Nanobody variants against peptidyl-tRNA hydrolase

The target was peptidyl-tRNA hydrolase from Saccharolobus islandicus: MVKMVIVVRSDIKMGKGKMAAQVAHAAVTLVISIINSNNSRWKEWLNEWLQQGQPKIVVKANSLDEIILRSKKAETMNLPFSIIEDAGKTQLEPGTITCLGIGPAPENLIDPITGDLKLL

The starting nanobody, numbered sequentially along its chain, was: DVQLVESGGGLVQAGGSLRLSCAASGFTSGVLLMYWGRQAPGKGREWVSGITSRTGYPAYASSVKGRFTISRDNAKNTLYLQMNNLKPEDTALYYCARLVQDPTLYENESYWGQGTQVTVSS

Co-folded model of the target and the binder:
């Protein structure tokens, strides 16, 4: 089974609409980055994910430290990831990191990275 | 061509301090994160500390939080790591790196320097 996991920061204030938009931004950015990549394994996982109904799990992390740690774990495991910055069209400071997307990838590869994080 | 050059490593006694520098050149846009990693003999690469490119917010691995301070000088395009209260387990080759996201393709890539050796004696 393949899935996408999006880690949202819970230590910054985002309204529900903003949070939903940032999660969507992460998902779109991941898909585009995989399509543009030369990584055939990532493209295979993307195709499986699309066929399986695009399962997405949203979890939370309580600090920027956690976002960056998880992104480095994903990078070390050669998994697709994307760090999302707010564009500054809201009350957040422009460039604020809001969330991290990982995958689509097999659950057994993602779970060591995000499995300890609580659902949003 | 992008280039990252570390300096400031050396031999220091436990409890001592060092300040690492990393001069960067050739980067244009898309830098998300500037950071330090390290690799001890016989071990894998470990993330140490990073600072967000646009907002300048620092982040630290738990093993160094409170002892290490990351900073930058954007005018000199230089990243720093102040390492205080050094321990023998901090002995490693320290790399600076930049995480870049292509603004058109959205692909991520980390660029690494060659590293500077830090050796902490007891």
């Amino acid at each position: 089974m393949v899935k996408m996991v999006i880690v949202v920061r819970s230590d910054i204030k985002m309204g529900k609409g903003k949070m939903a938009a940032q999660v969507a931004h992460a998902a779109v950015t991941l898909v585009i980055s995989i399509i543009n990549s030369n990584n055939s394994r990532w493209k295979e996982w993307l195709n499986e994910w699309l066929q399986q109904g695009q399962p997405k799990i949203v979890v939370k992390a309580n600090s920027l430290d956690e976002i960056i740690l998880r992104s480095k774990k994903a990078e070390t495991m050669n998994l697709p990831f994307s760090i999302i910055e707010d564009a500054g069209k809201t009350q957040l400071e422009p460039g604020t990191i809001t969330c991290l997307g990982i995958g689509p990838a097999p659950e057994n590869l993602i779970d060591p990275i995000t499995g300890d994080l609580k659902l949003l | 061509d992008v280039q990252l050059v570390e300096s400031g490593g050396g031999l220091v006694q436990a409890g001592g301090s060092l300040r690492l520098s990393c001069a960067a050149s050739g980067f244009t846009s898309g830098v998300l994160l500037m950071y330090w990693g390290r690799q001890a003999p016989g071990k894998g690469r470990e993330w140490v500390s990073g600072i967000t490119s646009r907002t300048g917010y620092p982040a630290y691995a738990s093993s160094v939080k409170g002892r290490f301070t990351i900073s930058r000088d954007n005018a000199k395009n230089t990243l720093y790591l102040q390492m205080n209260n050094l321990k023998p387990e901090d002995t490693a080759l320290y790399y600076c790196a930049r995480l870049v996201q292509d603004p058109t393709l959205y692909e991520n890539e980390s660029y690494w320097g060659q590293g500077t050796q830090v050796t902490v004696s007891s």

Whether a mutation raised or lowered binding was a computed prediction, as was every structure, and none of it was measured.

Trial 1. L33->M, in the binder's CDR1, was expected to reduce affinity, so the starting design remained the baseline. Leucine had rested against I68 on a target helix, and methionine kept that contact while also reaching the target's I97. The extra reach may not have repaid the cost of ordering a more flexible side chain.

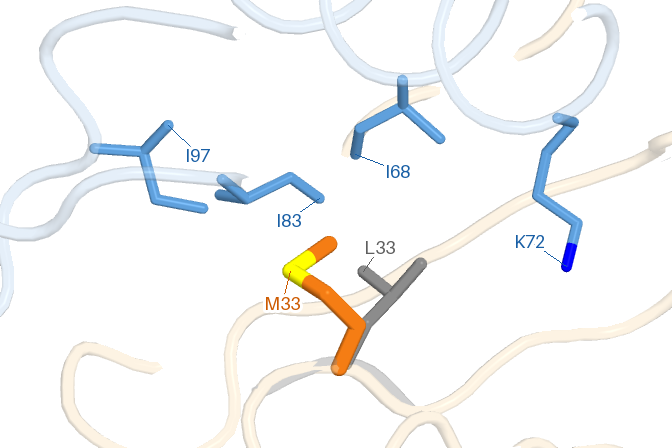
L33->M is shown with target residues I68, K72, I83 and I97, the old side chain in gray, the new in orange and the target's in blue. Only one of the repeated predictions is pictured each time, with dashes for its possible hydrogen bonds; the discussion ignores those that don't recur across predictions.

Trial 2. T52->G, in CDR2, was predicted to leave affinity about the same and was not kept. Threonine had touched the target's L64 and I97, whereas glycine made no lasting contact. The binder's Y57 now met L64, perhaps compensating, although it lost its hydrogen bond to the target's E93.

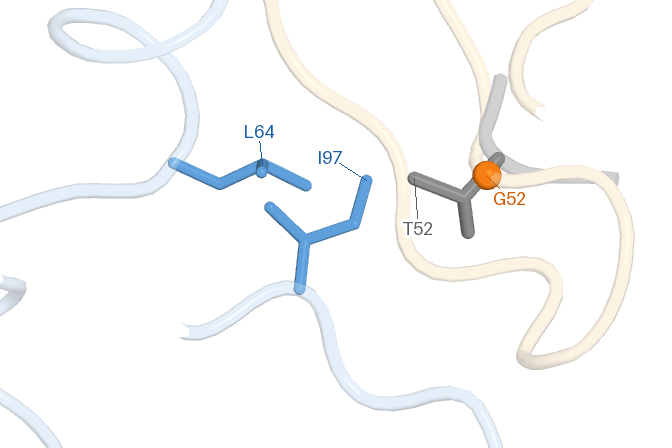
T52->G is shown with target residues L64 and I97.

Trial 3. With N108->W in CDR3, the nanobody was expected to be a far weaker binder, and the baseline stood. Asparagine had hydrogen-bonded to the backbone of F81 in a target strand. Tryptophan lay against the target's W42, E75 and F81 but lacked that bond, and the backbone bond from the binder's Y60 to the target's D65 also disappeared. The bulky ring probably disturbed how the nanobody sat.

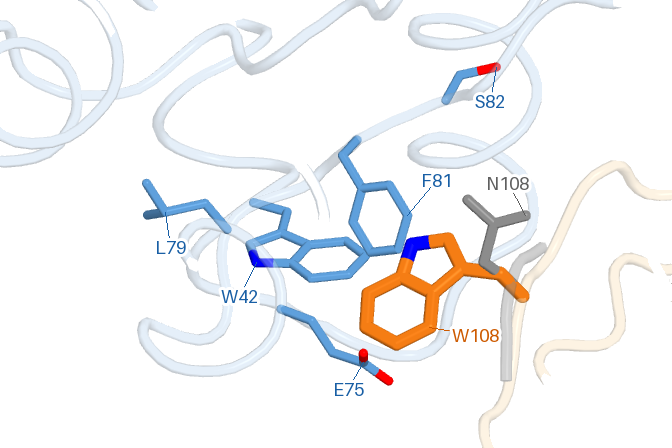
N108->W is shown among target residues W42, E75, L79, F81 and S82.

Trial 4. Y35->W, in CDR1, was predicted to destabilize the complex greatly and was dropped. Tyrosine had both leaned on the target's helical K72 and hydrogen-bonded to it. Tryptophan preserved only the packing, which suggested that a larger ring was a poor substitute for a hydroxyl able to accept a bond from lysine.

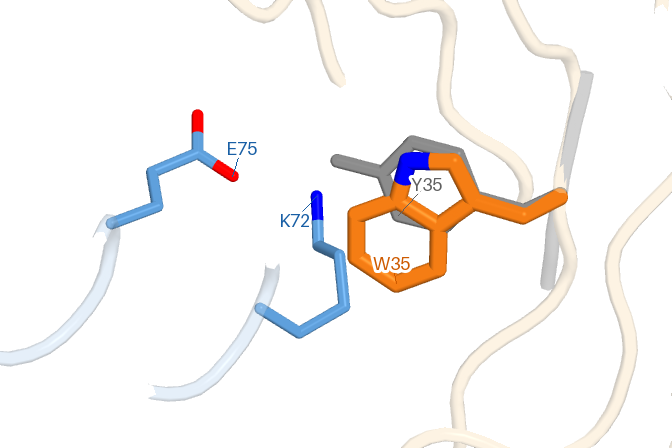
Y35->W appears beside target residues K72 and E75.

Trial 5. T55->S, in CDR2, was expected to enhance affinity and entered the baseline. Threonine had sat against E93 and G95 in a target loop. Serine stayed against G95 and added a hydrogen bond to its backbone. Removing the methyl group plausibly let the hydroxyl turn toward the main chain, which is especially accessible at a glycine.

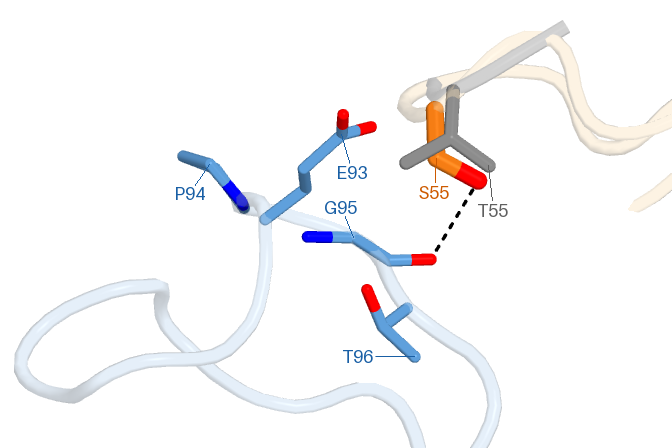
T55->S is shown with target residues E93, P94, G95 and T96.

Trial 6. E109->K, in CDR3, was predicted to leave the stability of the complex essentially unchanged and was not adopted. Neither side chain engaged the target consistently, which may explain why reversing the charge mattered so little. Hydrogen bonds from the binder's Y35 and S55 dropped out without an evident penalty, a caution against reading too much into any single modelled bond.

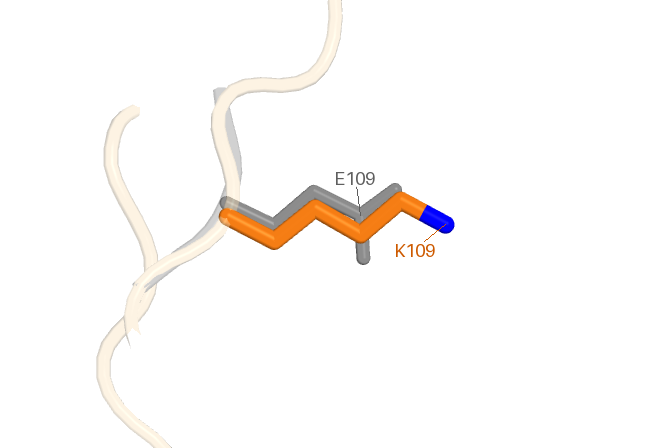
E109->K is shown with no target residue near enough to draw.

Trial 7. A59->R, in CDR2, was expected to reduce affinity sharply, so alanine stayed. Its methyl group had fitted against L64 and D65 on a target helix. The arginine variant could not be placed reliably on the target, leaving its contacts unknown. A reasonable inference was that the site had no room for a long, charged side chain.

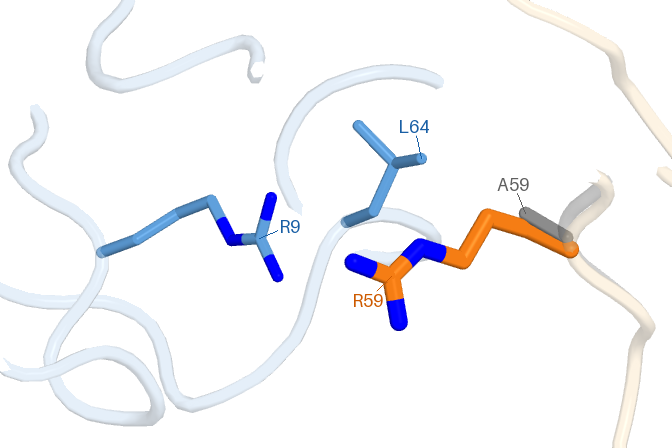
A59->R is shown with target residues R9 and L64, the old binder overlaid on the new pose.

Trial 8. R54->H, in CDR2, gave what was expected to be a much weaker binder, and it was set aside. Arginine had formed a salt bridge with the target's E85 and lain against its G95. Histidine, shorter and mostly neutral, would probably struggle to do the same, but the modelled arrangement was too uncertain to show what it touched.

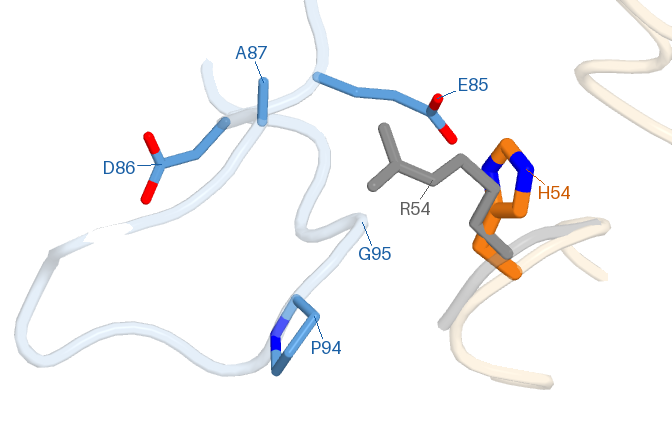
R54->H appears with target residues E85, D86, A87, P94 and G95.

Trial 9. E107->I, in CDR3, was predicted to stabilize the complex slightly, and it joined S55 in the baseline. Glutamate had touched the target's loop residue S37 and hydrogen-bonded to its backbone. Isoleucine instead settled against the neighboring N36, at the end of a helix. Not having to strip water from a charged group may have just outweighed the lost bond.

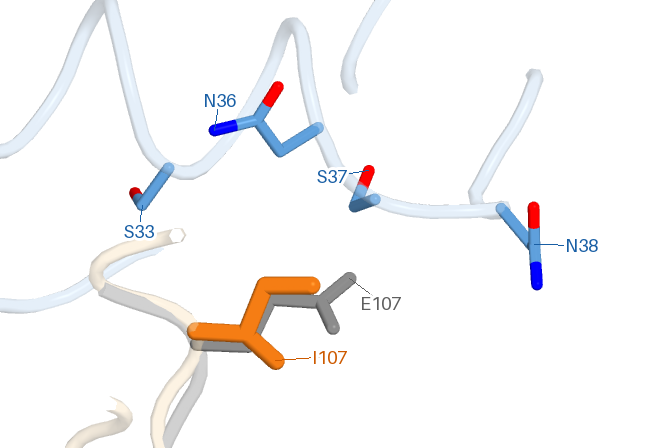
E107->I is shown with target residues S33, N36, S37 and N38.

Trial 10. S110->D, in CDR3, was expected to have little effect on affinity and was not carried forward. Serine had hydrogen-bonded to the target's E75. Aspartate formed a salt bridge with the target's K72 but also brought its negative charge close to E75, so attraction and repulsion may have roughly cancelled.

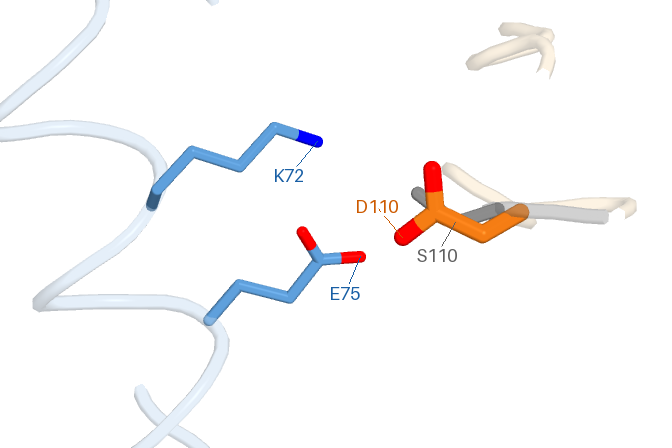
S110->D appears beside target residues K72 and E75.

Trial 11. With T104->V in CDR3, the nanobody was expected to bind about as well as the baseline, which was retained. These similarly shaped residues both merely grazed the target's N36. Exchanging a hydroxyl for a methyl group apparently meant little at the rim of the interface.

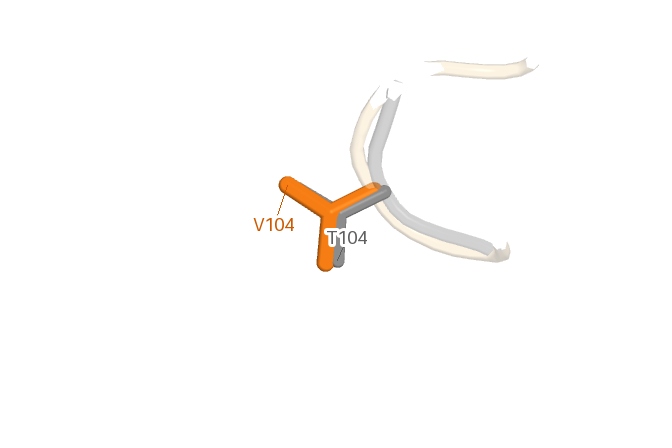
T104->V is shown with no target residue within drawing range.

Trial 12. V31->I, in CDR1, was predicted to neither stabilize nor destabilize the complex appreciably, and valine stayed. Neither residue held a contact with the target, so the added carbon presumably had nothing to fill. Elsewhere, the binder's Y57 came to rest on the target's E93, and the backbone of the binder's S110 bonded to the target's E75, without clear benefit.

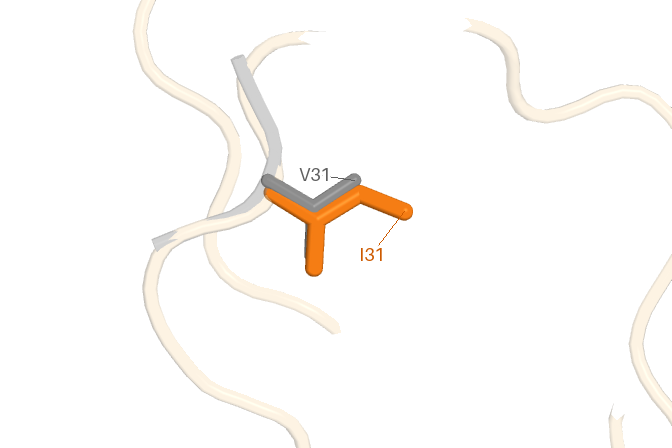
V31->I is shown without target residues, none being close enough.

Trial 13. Y106->L, in CDR3, was expected to leave affinity much as it was and was not kept. Leucine covered the same stretch of target helix as tyrosine, at T29, I32 and S33. That surface seemed to need neither an aromatic ring nor a hydroxyl, provided enough nonpolar bulk lay across it.

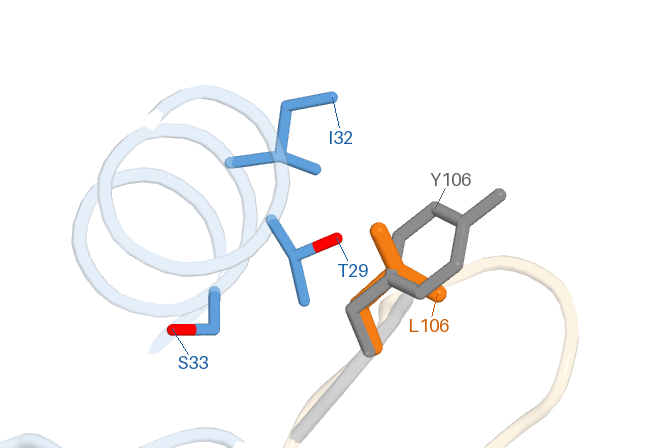
Y106->L is shown with target residues T29, I32 and S33.

Trial 14. L105->H, in CDR3, was predicted to destabilize the complex, so leucine remained. Both residues pressed against the target's N36 and hydrogen-bonded to it through their own backbone. The contacts therefore did not explain the result, though the more polar histidine may have been costlier to shield from water.

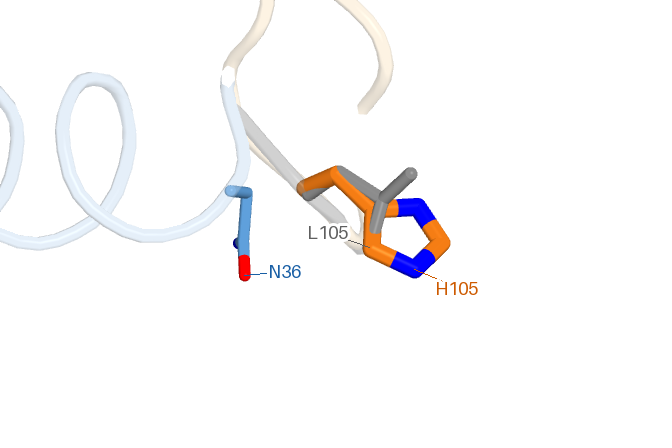
L105->H appears next to target residue N36.

Trial 15. Y106->R, in CDR3, was expected to yield a binder of similar strength, and the baseline kept tyrosine. Arginine also lay along the target's T29, I32 and S33. Its hydrocarbon stem could have stood in for the ring, consistent with the earlier tolerance of leucine here.

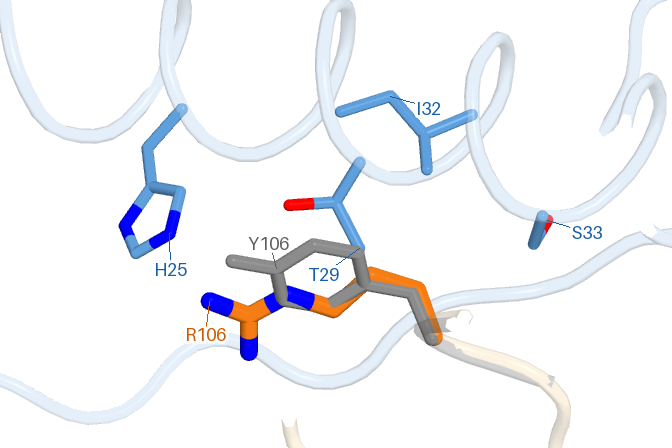
Y106->R is shown with target residues H25, T29, I32 and S33.

Trial 16. Y57->S, in CDR2, was expected to enhance affinity and was added to the baseline alongside S55 and I107. Tyrosine had hydrogen-bonded to the target's loop residue E93, while serine only brushed the target's L64. The contacts alone did not account for the gain. Possibly the large ring cost more to accommodate than its hydrogen bond returned.

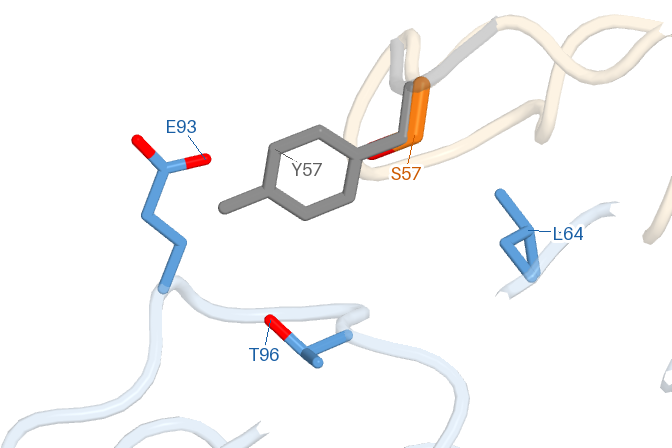
Y57->S appears with target residues L64, E93 and T96.

Trial 17. I107->P, in CDR3, was expected to produce a weaker binder, and isoleucine was retained. Proline touched the target's W42 instead of N36. Farther away, the binder's Y35 and S55 lost their hydrogen bonds to the target's K72 and G95, while the binder's L32 and R54 gained packing. Proline's constrained backbone may have reshaped the loop and shifted the wider interface.

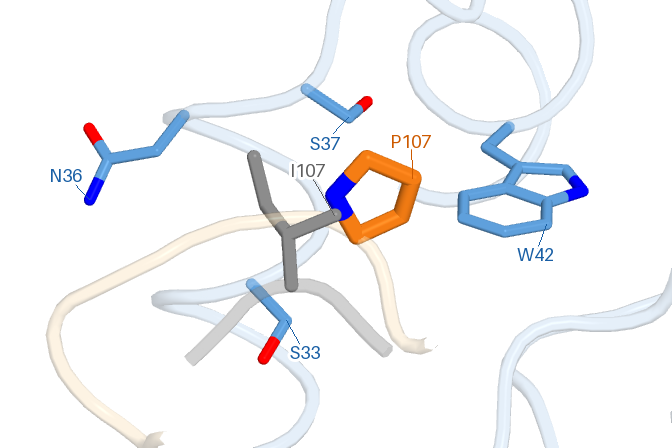
I107->P is shown with target residues S33, N36, S37 and W42.

Trial 18. N108->Q, in CDR3, was predicted to stabilize the complex and became part of the baseline. Asparagine had bonded to the backbone of the target's F81, whereas glutamine reached farther along that strand, lying against S82 and bonding to the backbone of I83. The binder's L99 also gained contact with I83. The extra methylene probably positioned the amide better, without the bulk of tryptophan.

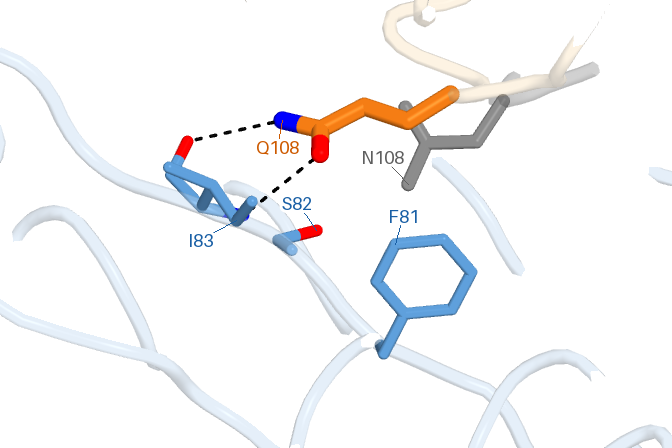
N108->Q appears with target residues F81, S82 and I83.

The best design of the series carried T55->S, Y57->S, E107->I and N108->Q and was expected to be a far stronger binder than the starting nanobody. Its interface was modelled with confidence, and its sequence was: DVQLVESGGGLVQAGGSLRLSCAASGFTSGVLLMYWGRQAPGKGREWVSGITSRSGSPAYASSVKGRFTISRDNAKNTLYLQMNNLKPEDTALYYCARLVQDPTLYIQESYWGQGTQVTVSS

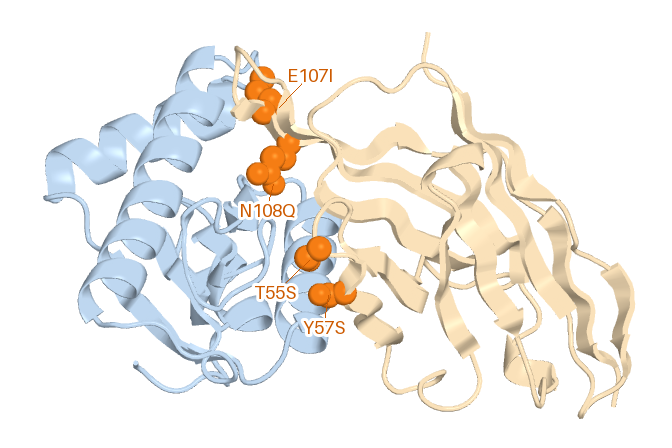
The whole final complex is shown with the target in pale blue, the binder in pale orange and the side chains that differ from the start as orange spheres.

Against the target's helical face from L64 to E75, the predictions favored close nonpolar packing supported by polar bonds. On the binder, that meant leucine at 33, tyrosine at 35 for the target's K72, a small residue at 59 and a polar one at 110. The binder's framework also took part, although it was never varied: W47 covered the target's I68, L69 and K72, while K65 and the backbone of Y60 engaged the target's D65.

Along the target's strand from F81 to E85 and its loop around G95, the predictions favored polar side chains sized to reach the backbone, namely glutamine at binder position 108 and serine at 55. Serine was also preferred to tyrosine at 57. Arginine fared far better than histidine at 54, although in the final model it lay against the target's P94 and G95 without its earlier salt bridge. Toward the target's T29 to S37, aliphatic residues were favored at binder positions 105 and 107, while 106 accepted tyrosine, leucine or arginine.

The predictions argued most strongly against tryptophan at binder positions 35 and 108, arginine at 59 and histidine at 54, and also against methionine at 33, histidine at 105 and proline at 107. The mutations tried at 31, 52, 104, 109 and 110 made little difference. Overall, the predictions favored side chains whose length and polarity matched their site over larger ones that simply touched more of the target.